A patch of protein surface that mixes exposed tryptophans, a methionine and a valine with acidic and other polar groups poses a double problem: a partner must cover the greasy parts without leaving polar atoms buried and unpaired. Here the patch belongs to an HNH endonuclease signature motif containing protein from Actinomycetes, and the partner is a 114-residue nanobody.

Target sequence: MTASDRFWSKVAGDSVEQCWLWQAATNNFGYGRFSVPGRASGYVMAHRWAYEQMRADIPVQLVLDHLCQNPTCVNPWHLEPVSRRVNALRGRLWESEKTHCAQGHPYDNTNTRRTKRGHRACRTCTTEGVRRWRARQALLAP

Starting nanobody: QVQLQESGGGLVQAGGSLRLSCAASGSLSSSYVAGWYRQAPGKQREFVAISYQSFTLYAGSVKGRFTISRDNAKNTVYLQMNSLEPEDTAVYYCNVYVGNDEYWGQGTQVTVSA

Modelled complex:
Amino acid sequence: MTASDRFWSKVAGDSVEQCWLWQAATNNFGYGRFSVPGRASGYVMAHRWAYEQMRADIPVQLVLDHLCQNPTCVNPWHLEPVSRRVNALRGRLWESEKTHCAQGHPYDNTNTRRTKRGHRACRTCTTEGVRRWRARQALLAP
Amino acid sequence: QVQLQESGGGLVQAGGSLRLSCAASGSLSSSYVAGWYRQAPGKQREFVAISYQSFTLYAGSVKGRFTISRDNAKNTVYLQMNSLEPEDTAVYYCNVYVGNDEYWGQGTQVTVSA
């Protein structure tokens, strides 16, 4: 089985316009890992491998930005080579525009923690009080 | 730099089959992404199929009926269309990506009569 056959067997997609989702191992940020014999790390990033196979070589100082904002996507037409600075800035701007978590609690200094991915996490949502409230609401459903 | 010529279109009755060909001339690398798209009158162009090495994708409406294939020795891409329906009536376009460069053919008409 060639490396290409092995790679594409781990990809799911239904059209050229949609995300092509990596189905195998990912890192903590959700980026796909593709095992490659002979690499010191043992793998390459799946979206980078797909881009270089189907589009073009990526200059060494550039990284790929996911225009679809889905880190498991390997569709080369959803990827843009950018500087690490631009990639980091785009991530910060998207995250910085949020004022509240999904449950409506504010991202203020006392309620905000940073995850390993650099996203904000709501401290209030992790308390047992919110868990108990949800459980009670499920029992009281109309 | 790359020129694409479709052929194999025509008139066919529902349930019939056609095989489209797309001959490429000019500079193709050993590796390219090939595809078929179609456009019915009054509609936007829609995806039909793509192929890259062992990787293929099909639009849901043609899955199981259409097969994309290629003959790299002839620089030719094929679309085998089986169980044709009147809704498959469209101009079919061949498309190729070589790196970041995109090429299109002029199209070939497929008409499926009831």
């Amino acid at each position: 089985m060639t490396a290409s056959d092995r790679f594409w067997s781990k990809v799911a997609g239904d059209s050229v316009e949609q995300c092509w989702l990596w189905q195998a191992a990912t890192n903590n940020f959700g980026y796909g890992r593709f095992s490659v014999p002979g690499r010191a790390s043992g793998y390459v990033m799946a979206h980078r491998w797909a881009y270089e196979q189907m589009r073009a070589d990526i200059p060494v100082q550039l990284v790929l930005d996911h225009l679809c904002q889905n880190p498991t996507c390997v569709n080369p037409w959803h990827l843009e080579p950018v500087s690490r600075r631009v990639n980091a800035l785009r991530g910060r701007l998207w995250e910085s525009e949020k004022t509240h978590c999904a449950q409506g609690h504010p991202y203020d200094n006392t309620n905000t923690r940073r995850t390993k991915r650099g996203h904000r996490a709501c401290r209030t949502c992790t308390t047992e009080g919110v868990r108990r409230w949800r459980a009670r609401q499920a029992l009281l459903a109309p | 730099q790359v020129q694409l010529q479709e052929s194999g279109g025509g008139l066919v009755q529902a349930g019939g089959s056609l095989r489209l060909s797309c001959a490429a001339s000019g500079s193709l690398s050993s590796s390219y992404v090939a595809g078929w798209y179609r456009q019915a009158p009054g509609k936007q162009r829609e995806f039909v199929a793509i192929s890259y090495q062992s990787f293929t994708l099909y639009a849901g409406s043609v899955k199981g009926r259409f097969t994309i294939s290629r003959d790299n020795a002839k620089n030719t891409v094929y679309l085998q269309m089986n169980s044709l329906e009147p809704e498959d009536t469209a101009v079919y376009y061949c498309n190729v990506y070589v790196g970041n460069d995109e090429y299109w053919g002029q199209g070939t008409q497929v008409t499926v009569s009831a």

All structures and binding outcomes here are computational estimates, and none has been measured. Numbering is sequential along each chain and follows no antibody convention. Each trial edits the best design so far, called the reference, and is compared with it.

At the start, the binder's CDR2 lies across target W8, W20, the G13 to S15 loop and the helical pair Q53 and M54. Binder framework residues Y37 and F47 meet target V16, while CDR1 and CDR3 share target W77.

Trial 1 makes F55L/L57T/Y58L in CDR2, and predicted recognition is far poorer than in the reference. Binder F55 had covered target W8 and W20, binder L57 had rested on W20 and the G13 to S15 loop, and binder Y58 had grazed target D14. The variant cannot be placed reliably. Shrinking all three side chains probably removes useful nonpolar surface, though no single edit can be blamed.

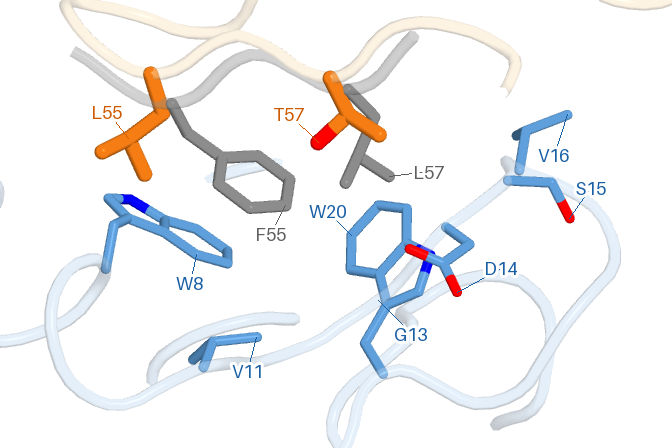
F55L and L57T are overlaid on the earlier pose, with old side chains gray, new ones orange and target residues, including W8 and W20, blue. Only one of the repeated predictions is pictured each time, with dashes for its possible hydrogen bonds; only those that persist from model to model count as bonds in the text.

In trial 2, predicted binding with the CDR2 edit A59R worsens. The alanine only brushes target D14. An arginine might in principle pair with that carboxylate, but no dependable bound structure emerges, and so slight an original contact does not explain the loss.

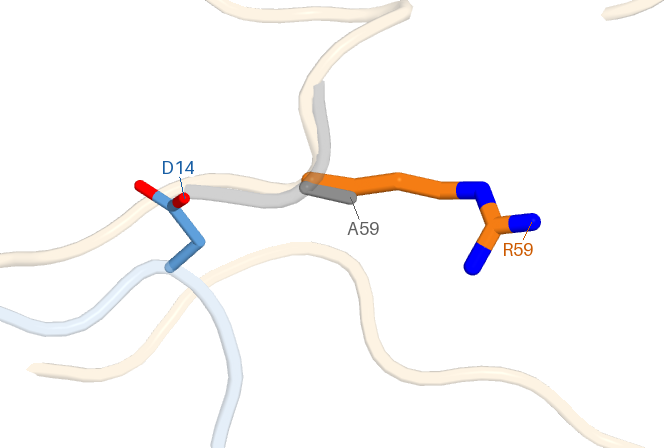
A59R is overlaid on the earlier pose beside target D14.

For trial 3, Y52F/F55W/L57R in CDR2, the prediction is that binding is sharply down. Binder Y52 had lain against target W8, Q53 and M54, while the other two positions shared target W20. With no trustworthy model of the new contacts, the effects of a lost hydroxyl, a larger ring and an added charge remain entangled.

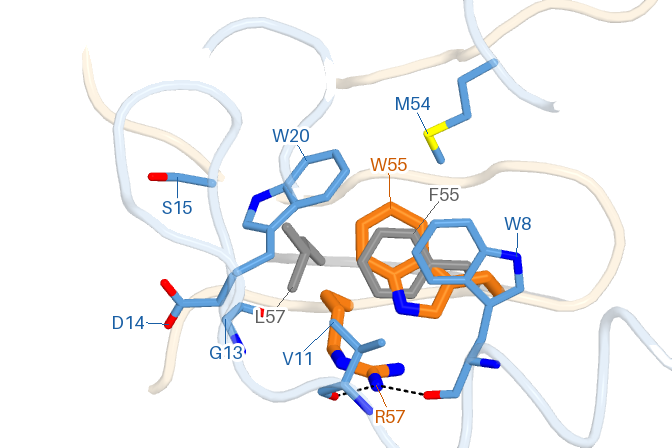
L57R and F55W are shown with target W8, D14 and W20.

Trial 4 takes Y52F alone, and judged against the reference, its modelled hold on the target is firmer. The ring keeps its contacts with target W8, Q53 and M54 but gives up a hydrogen bond to the backbone of target Q53. Next door, binder Q53 gains a hydrogen bond to target W8. The hydroxyl thus seems dispensable, perhaps because its bond scarcely repays the cost of leaving water. Y52F is carried forward.

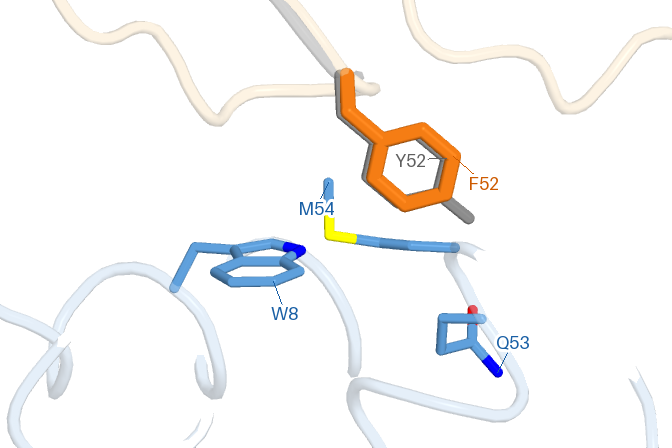
Y52F is shown among target W8, Q53 and M54.

In the V33I/Y97P/G99K variant of trial 5, computed recognition is much poorer than in the reference. Binder V33 in CDR1 had touched target M54 and W77. In CDR3, Y97 had also met W77, and G99 had skimmed target M54 and R55. The new arrangement is uncertain. Adding proline and removing glycine both restrict a backbone, so CDR3 may be distorted, but the lost ring or extra bulk could also matter.

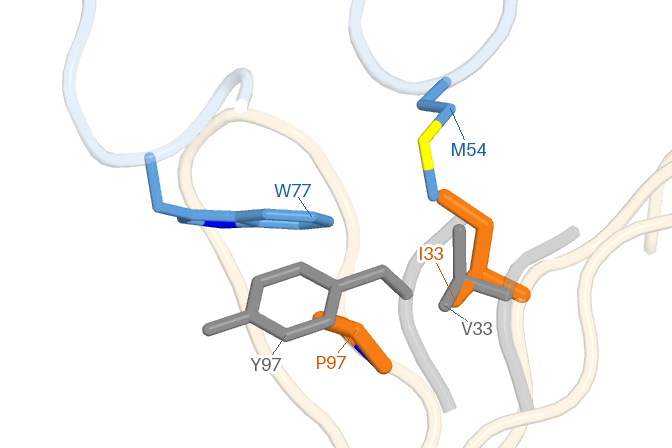
V33I and Y97P are overlaid on the earlier pose near target M54 and W77.

Expected binding with I50A/F52I/L57R, trial 6, worsens greatly. These CDR2 edits shorten a side chain that touched target W20, remove the ring facing target W8, Q53 and M54, and bring a charge to the leucine's place beside W20. No credible complex results, plausibly because several hydrophobic contacts are disturbed together.

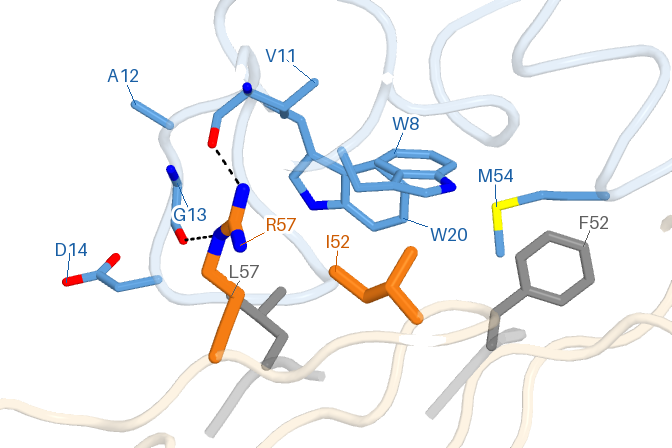
L57R and F52I are shown with target W8, D14, W20 and M54.

For trial 7, L57K alone, the computed call is that binding is far down. The leucine had fitted against target W20 and the G13 to S15 loop, and the lysine variant finds no well-defined position. In this setting, the nearby acid of target D14 apparently cannot compensate for exchanging a compact hydrocarbon for a flexible, charged chain.

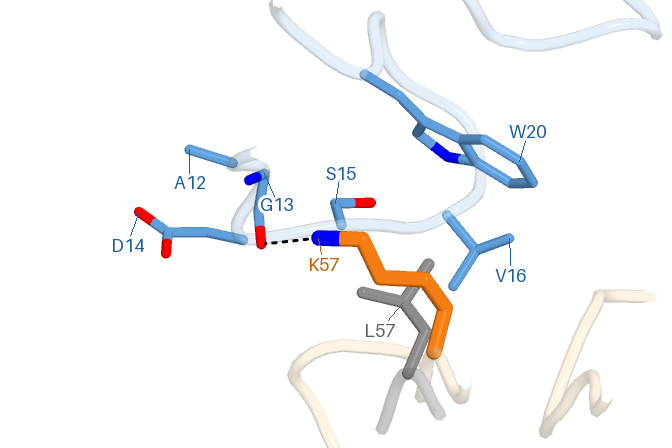
L57K is shown beside target W20 and the A12 to V16 stretch.

Trial 8 pairs CDR1 and CDR2 edits in S31G/L57Y, and the predicted hold is much looser than the reference's. Binder S31 had hydrogen-bonded to the backbone of target Q53, and glycine has no hydroxyl to offer. Tyrosine may also be too large for the leucine's place beside target W20. Without a reliable structure, neither explanation can be preferred.

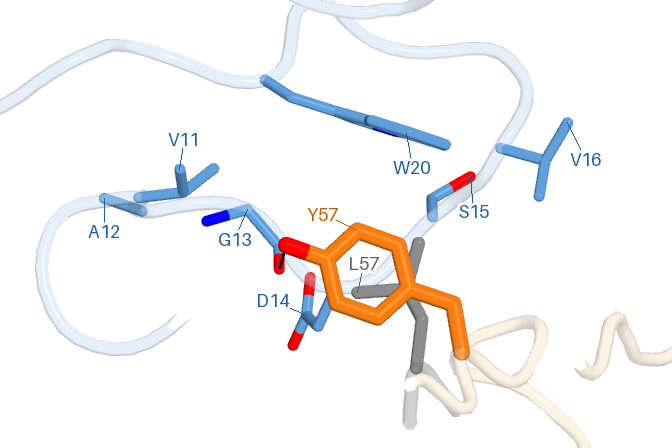
L57Y is shown with target W20 and residues V11 to V16.

In trial 9, the F52K variant is predicted to recognize the target far less well than the reference does. The phenyl ring had presented a broad face to target W8, Q53 and M54. Lysine's contacts cannot be assigned, but its narrow chain and charged tip are probably a poor substitute on that surface.

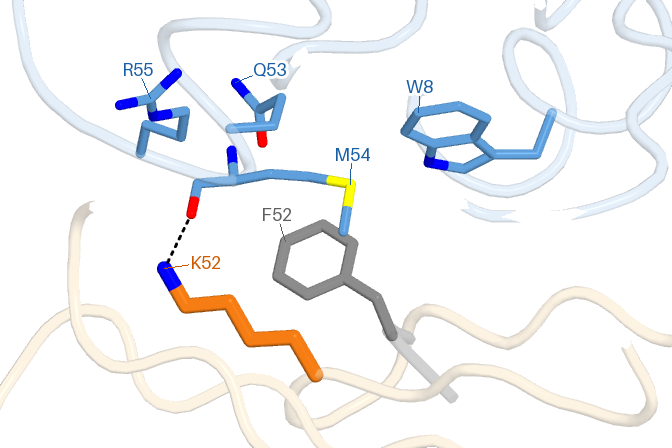
F52K is shown with target W8, Q53, M54 and R55.

Modelled binding with L57R, trial 10, worsens severely. Leucine's packing on target W20 and the adjoining loop gives way to no convincing bound arrangement, suggesting that arginine fits this spot badly. The edit could account for much of the loss in trials 3 and 6, although that does not clear its companions there.

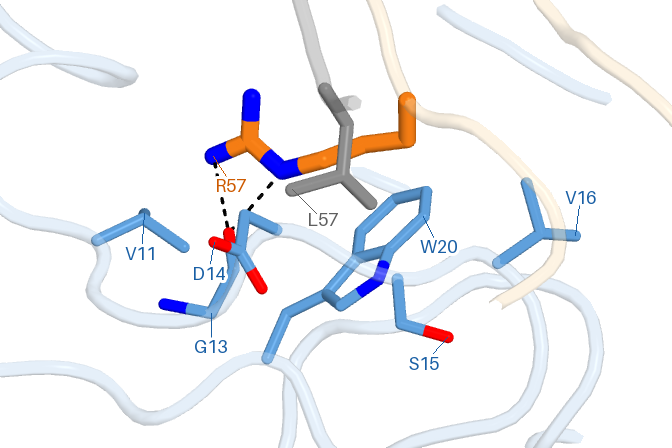
L57R is shown near target G13, D14, S15 and W20.

Trial 11 makes Y97F in CDR3, and the forecast for binding is essentially flat. Either ring leans on target W77, so the tyrosine hydroxyl appears to contribute little. The reference keeps Y97.

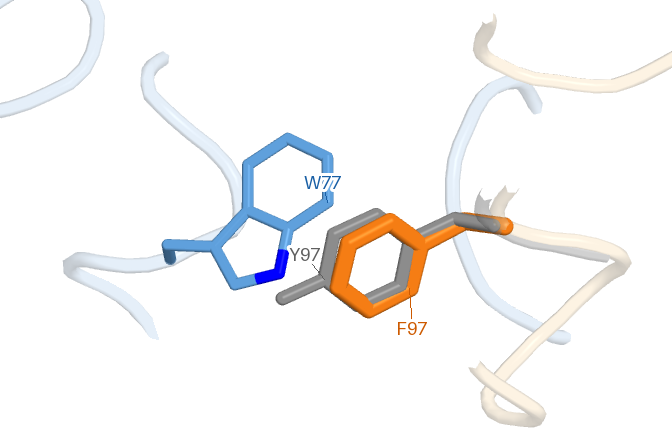
Y97F is shown next to target W77.

Against the reference, the V33T/Y97H variant of trial 12 has a firmer predicted hold. Threonine, shaped like valine but with a hydroxyl replacing one methyl, keeps the CDR1 contact with target M54 and loses that with target W77. Histidine continues to rest on W77 with a smaller, more polar ring. These contacts do not explain the gain, and neither edit is tested alone. Both are carried forward.

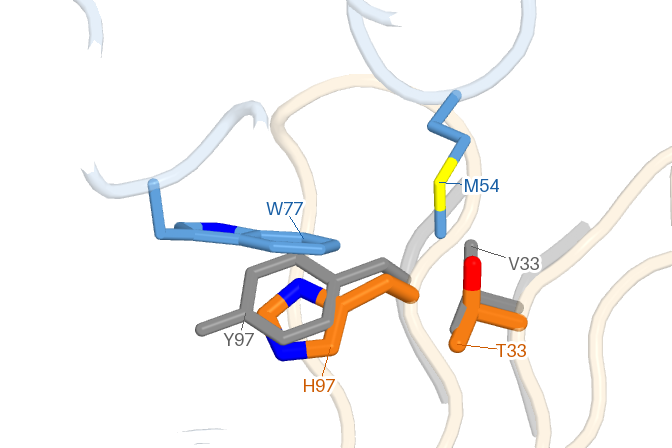
V33T and Y97H are shown with target M54 and W77.

Trial 13 introduces Q53E/F55I/L57K in CDR2, and computed recognition improves over the reference. Binder Q53 had hydrogen-bonded to target S4, W8 and Q53, whereas the glutamate keeps only S4. Binder F55 had covered target W8, V11 and W20, whereas the isoleucine touches only W8. Binder L57 had lain on target G13, S15 and W20, and the lysine now runs along V16 and W20 and hydrogen-bonds to the G13 backbone.

The whole nanobody also shifts. Its T33 gains a hydrogen bond to the backbone of target M54, and both T33 and F47 reach target W77. Meanwhile binder F47 leaves target S15, binder F52 leaves target W8, and binder H97 leaves target W77. Lysine can pack with its methylenes while bonding with its amine, and the contrast with trial 7 suggests that doing so here depends on its neighbors and the altered pose. The three edits enter the reference together.

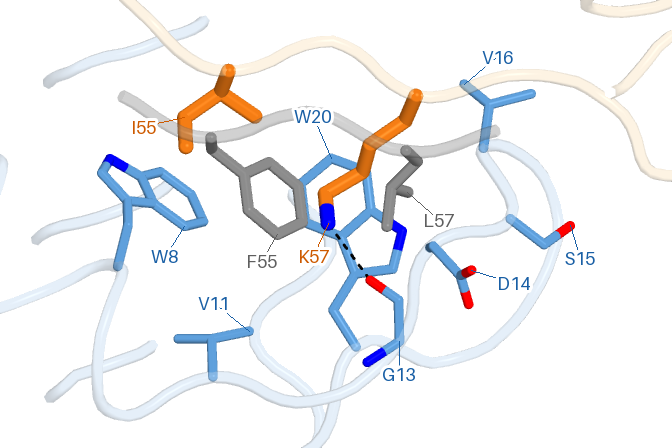
L57K and F55I are shown with target W8, G13, V16 and W20.

In trial 14, predicted binding with K57P worsens. Proline touches target S15, V16 and W20 but has no donor for the hydrogen bond to the G13 backbone. Binder I50 also loses target W20, while binder I55 picks up target M54. The missing bond and the rearranged packing are both plausible causes.

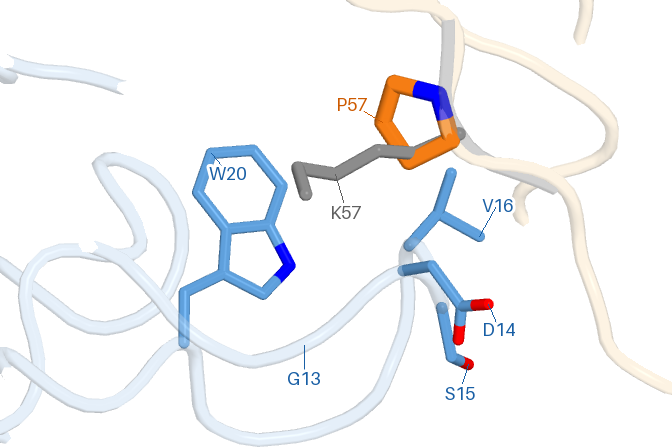
K57P is shown beside target W20 and residues G13 to V16.

For the reversion E53Q in trial 15, the computed call is that binding is about level. Glutamate and glutamine each hydrogen-bond to target S4, which suggests that the negative charge matters little. The reference retains E53.

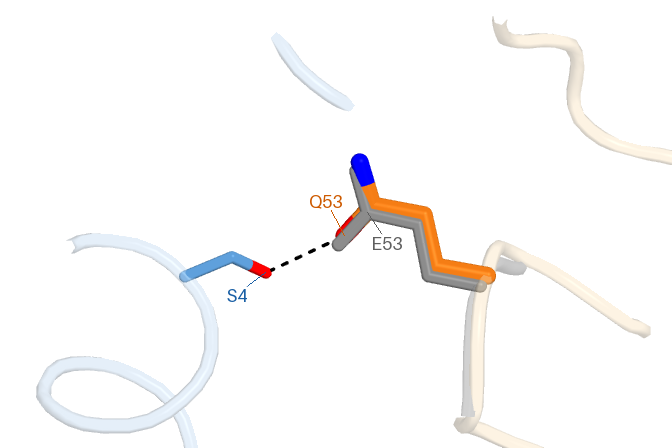
E53Q is shown with target S4.

Trial 16 makes I50M/K57L/G99S, and the expected hold is far looser than the reference's. In CDR2, I50 had nestled against target V16, W20 and W77, and K57 had bonded to the backbone of target G13. In CDR3, G99 had lightly touched target R55 and A56. The variant has no dependable placement. Leucine, acceptable earlier, cannot make lysine's side-chain bond, but the longer methionine or the loss of glycine's flexibility may equally be responsible.

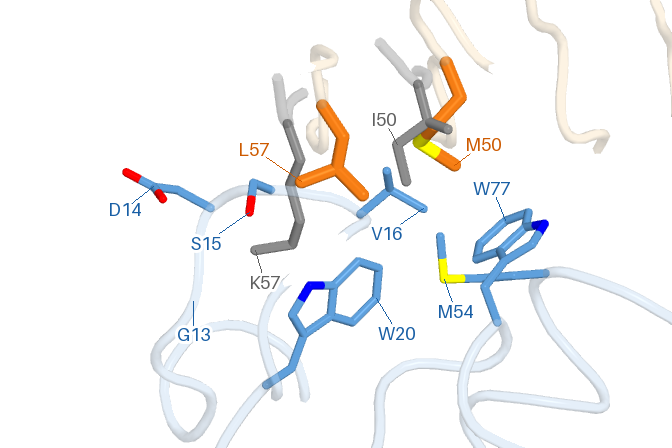
K57L and I50M are shown with target G13, V16, W20 and W77.

Trial 17 applies F52K to the present reference, and predicted recognition is far poorer. Binder F52 by now rests on target Q53 and M54 only, yet the lysine variant again yields no reliable complex. The ring's value therefore seems to extend beyond its former contact with target W8.

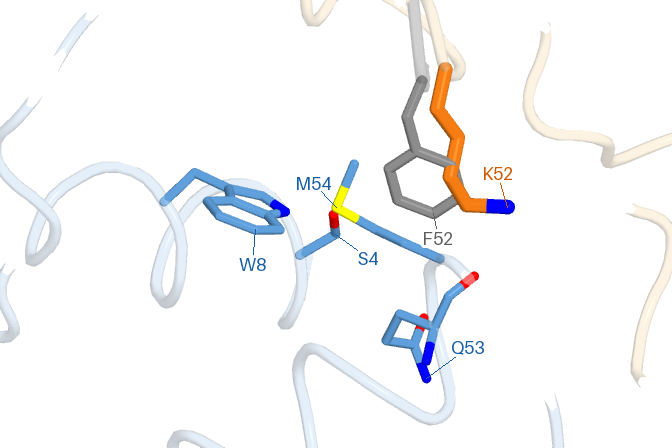
F52K is overlaid on the earlier pose near target S4, W8, Q53 and M54.

The best design is that of trial 13, which carries V33T/Y52F/Q53E/F55I/L57K/Y97H and is predicted to bind far better than the starting nanobody.

Final sequence: QVQLQESGGGLVQAGGSLRLSCAASGSLSSSYTAGWYRQAPGKQREFVAISFESITKYAGSVKGRFTISRDNAKNTVYLQMNSLEPEDTAVYYCNVHVGNDEYWGQGTQVTVSA

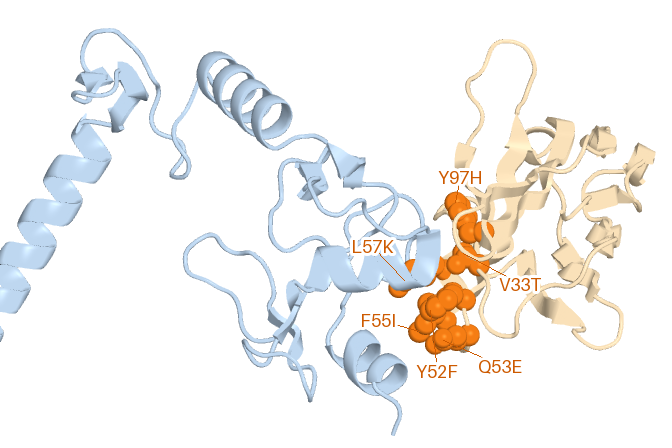
The whole final complex is shown with the target pale blue, the binder pale orange and side chains that differ from the start as orange spheres.

In this confidently modelled interface, the predictions favor a largely nonpolar center. Binder F47 and I50 cover target V16 and W77, with I50 also reaching W20. Binder I55 meets target W8, and binder F52 lies on target Q53 and M54, where phenylalanine is preferred to tyrosine. Two binder side chains combine packing with a hydrogen bond to the target backbone: the small T33 bonds to M54, and the long K57 to G13.

The rim is more polar. Binder position 53 reaches target S4 with either an acid or an amide. The backbone at binder Y58 and G60 bonds to target V16 and E17 respectively, binder K63 forms a salt bridge with target D14, binder H97 rests on target R55, and binder N100 bonds to target D57. The individual worth of these latter contacts is untested.

The predictions argue against lysine at binder position 52, arginine at 57 or 59, proline at 57, and trimming several hydrophobic CDR2 side chains at once. They also favor choosing position 57 together with its surroundings: leucine suits the starting pose, while lysine is favored only in the shifted pose that accompanies the neighboring edits.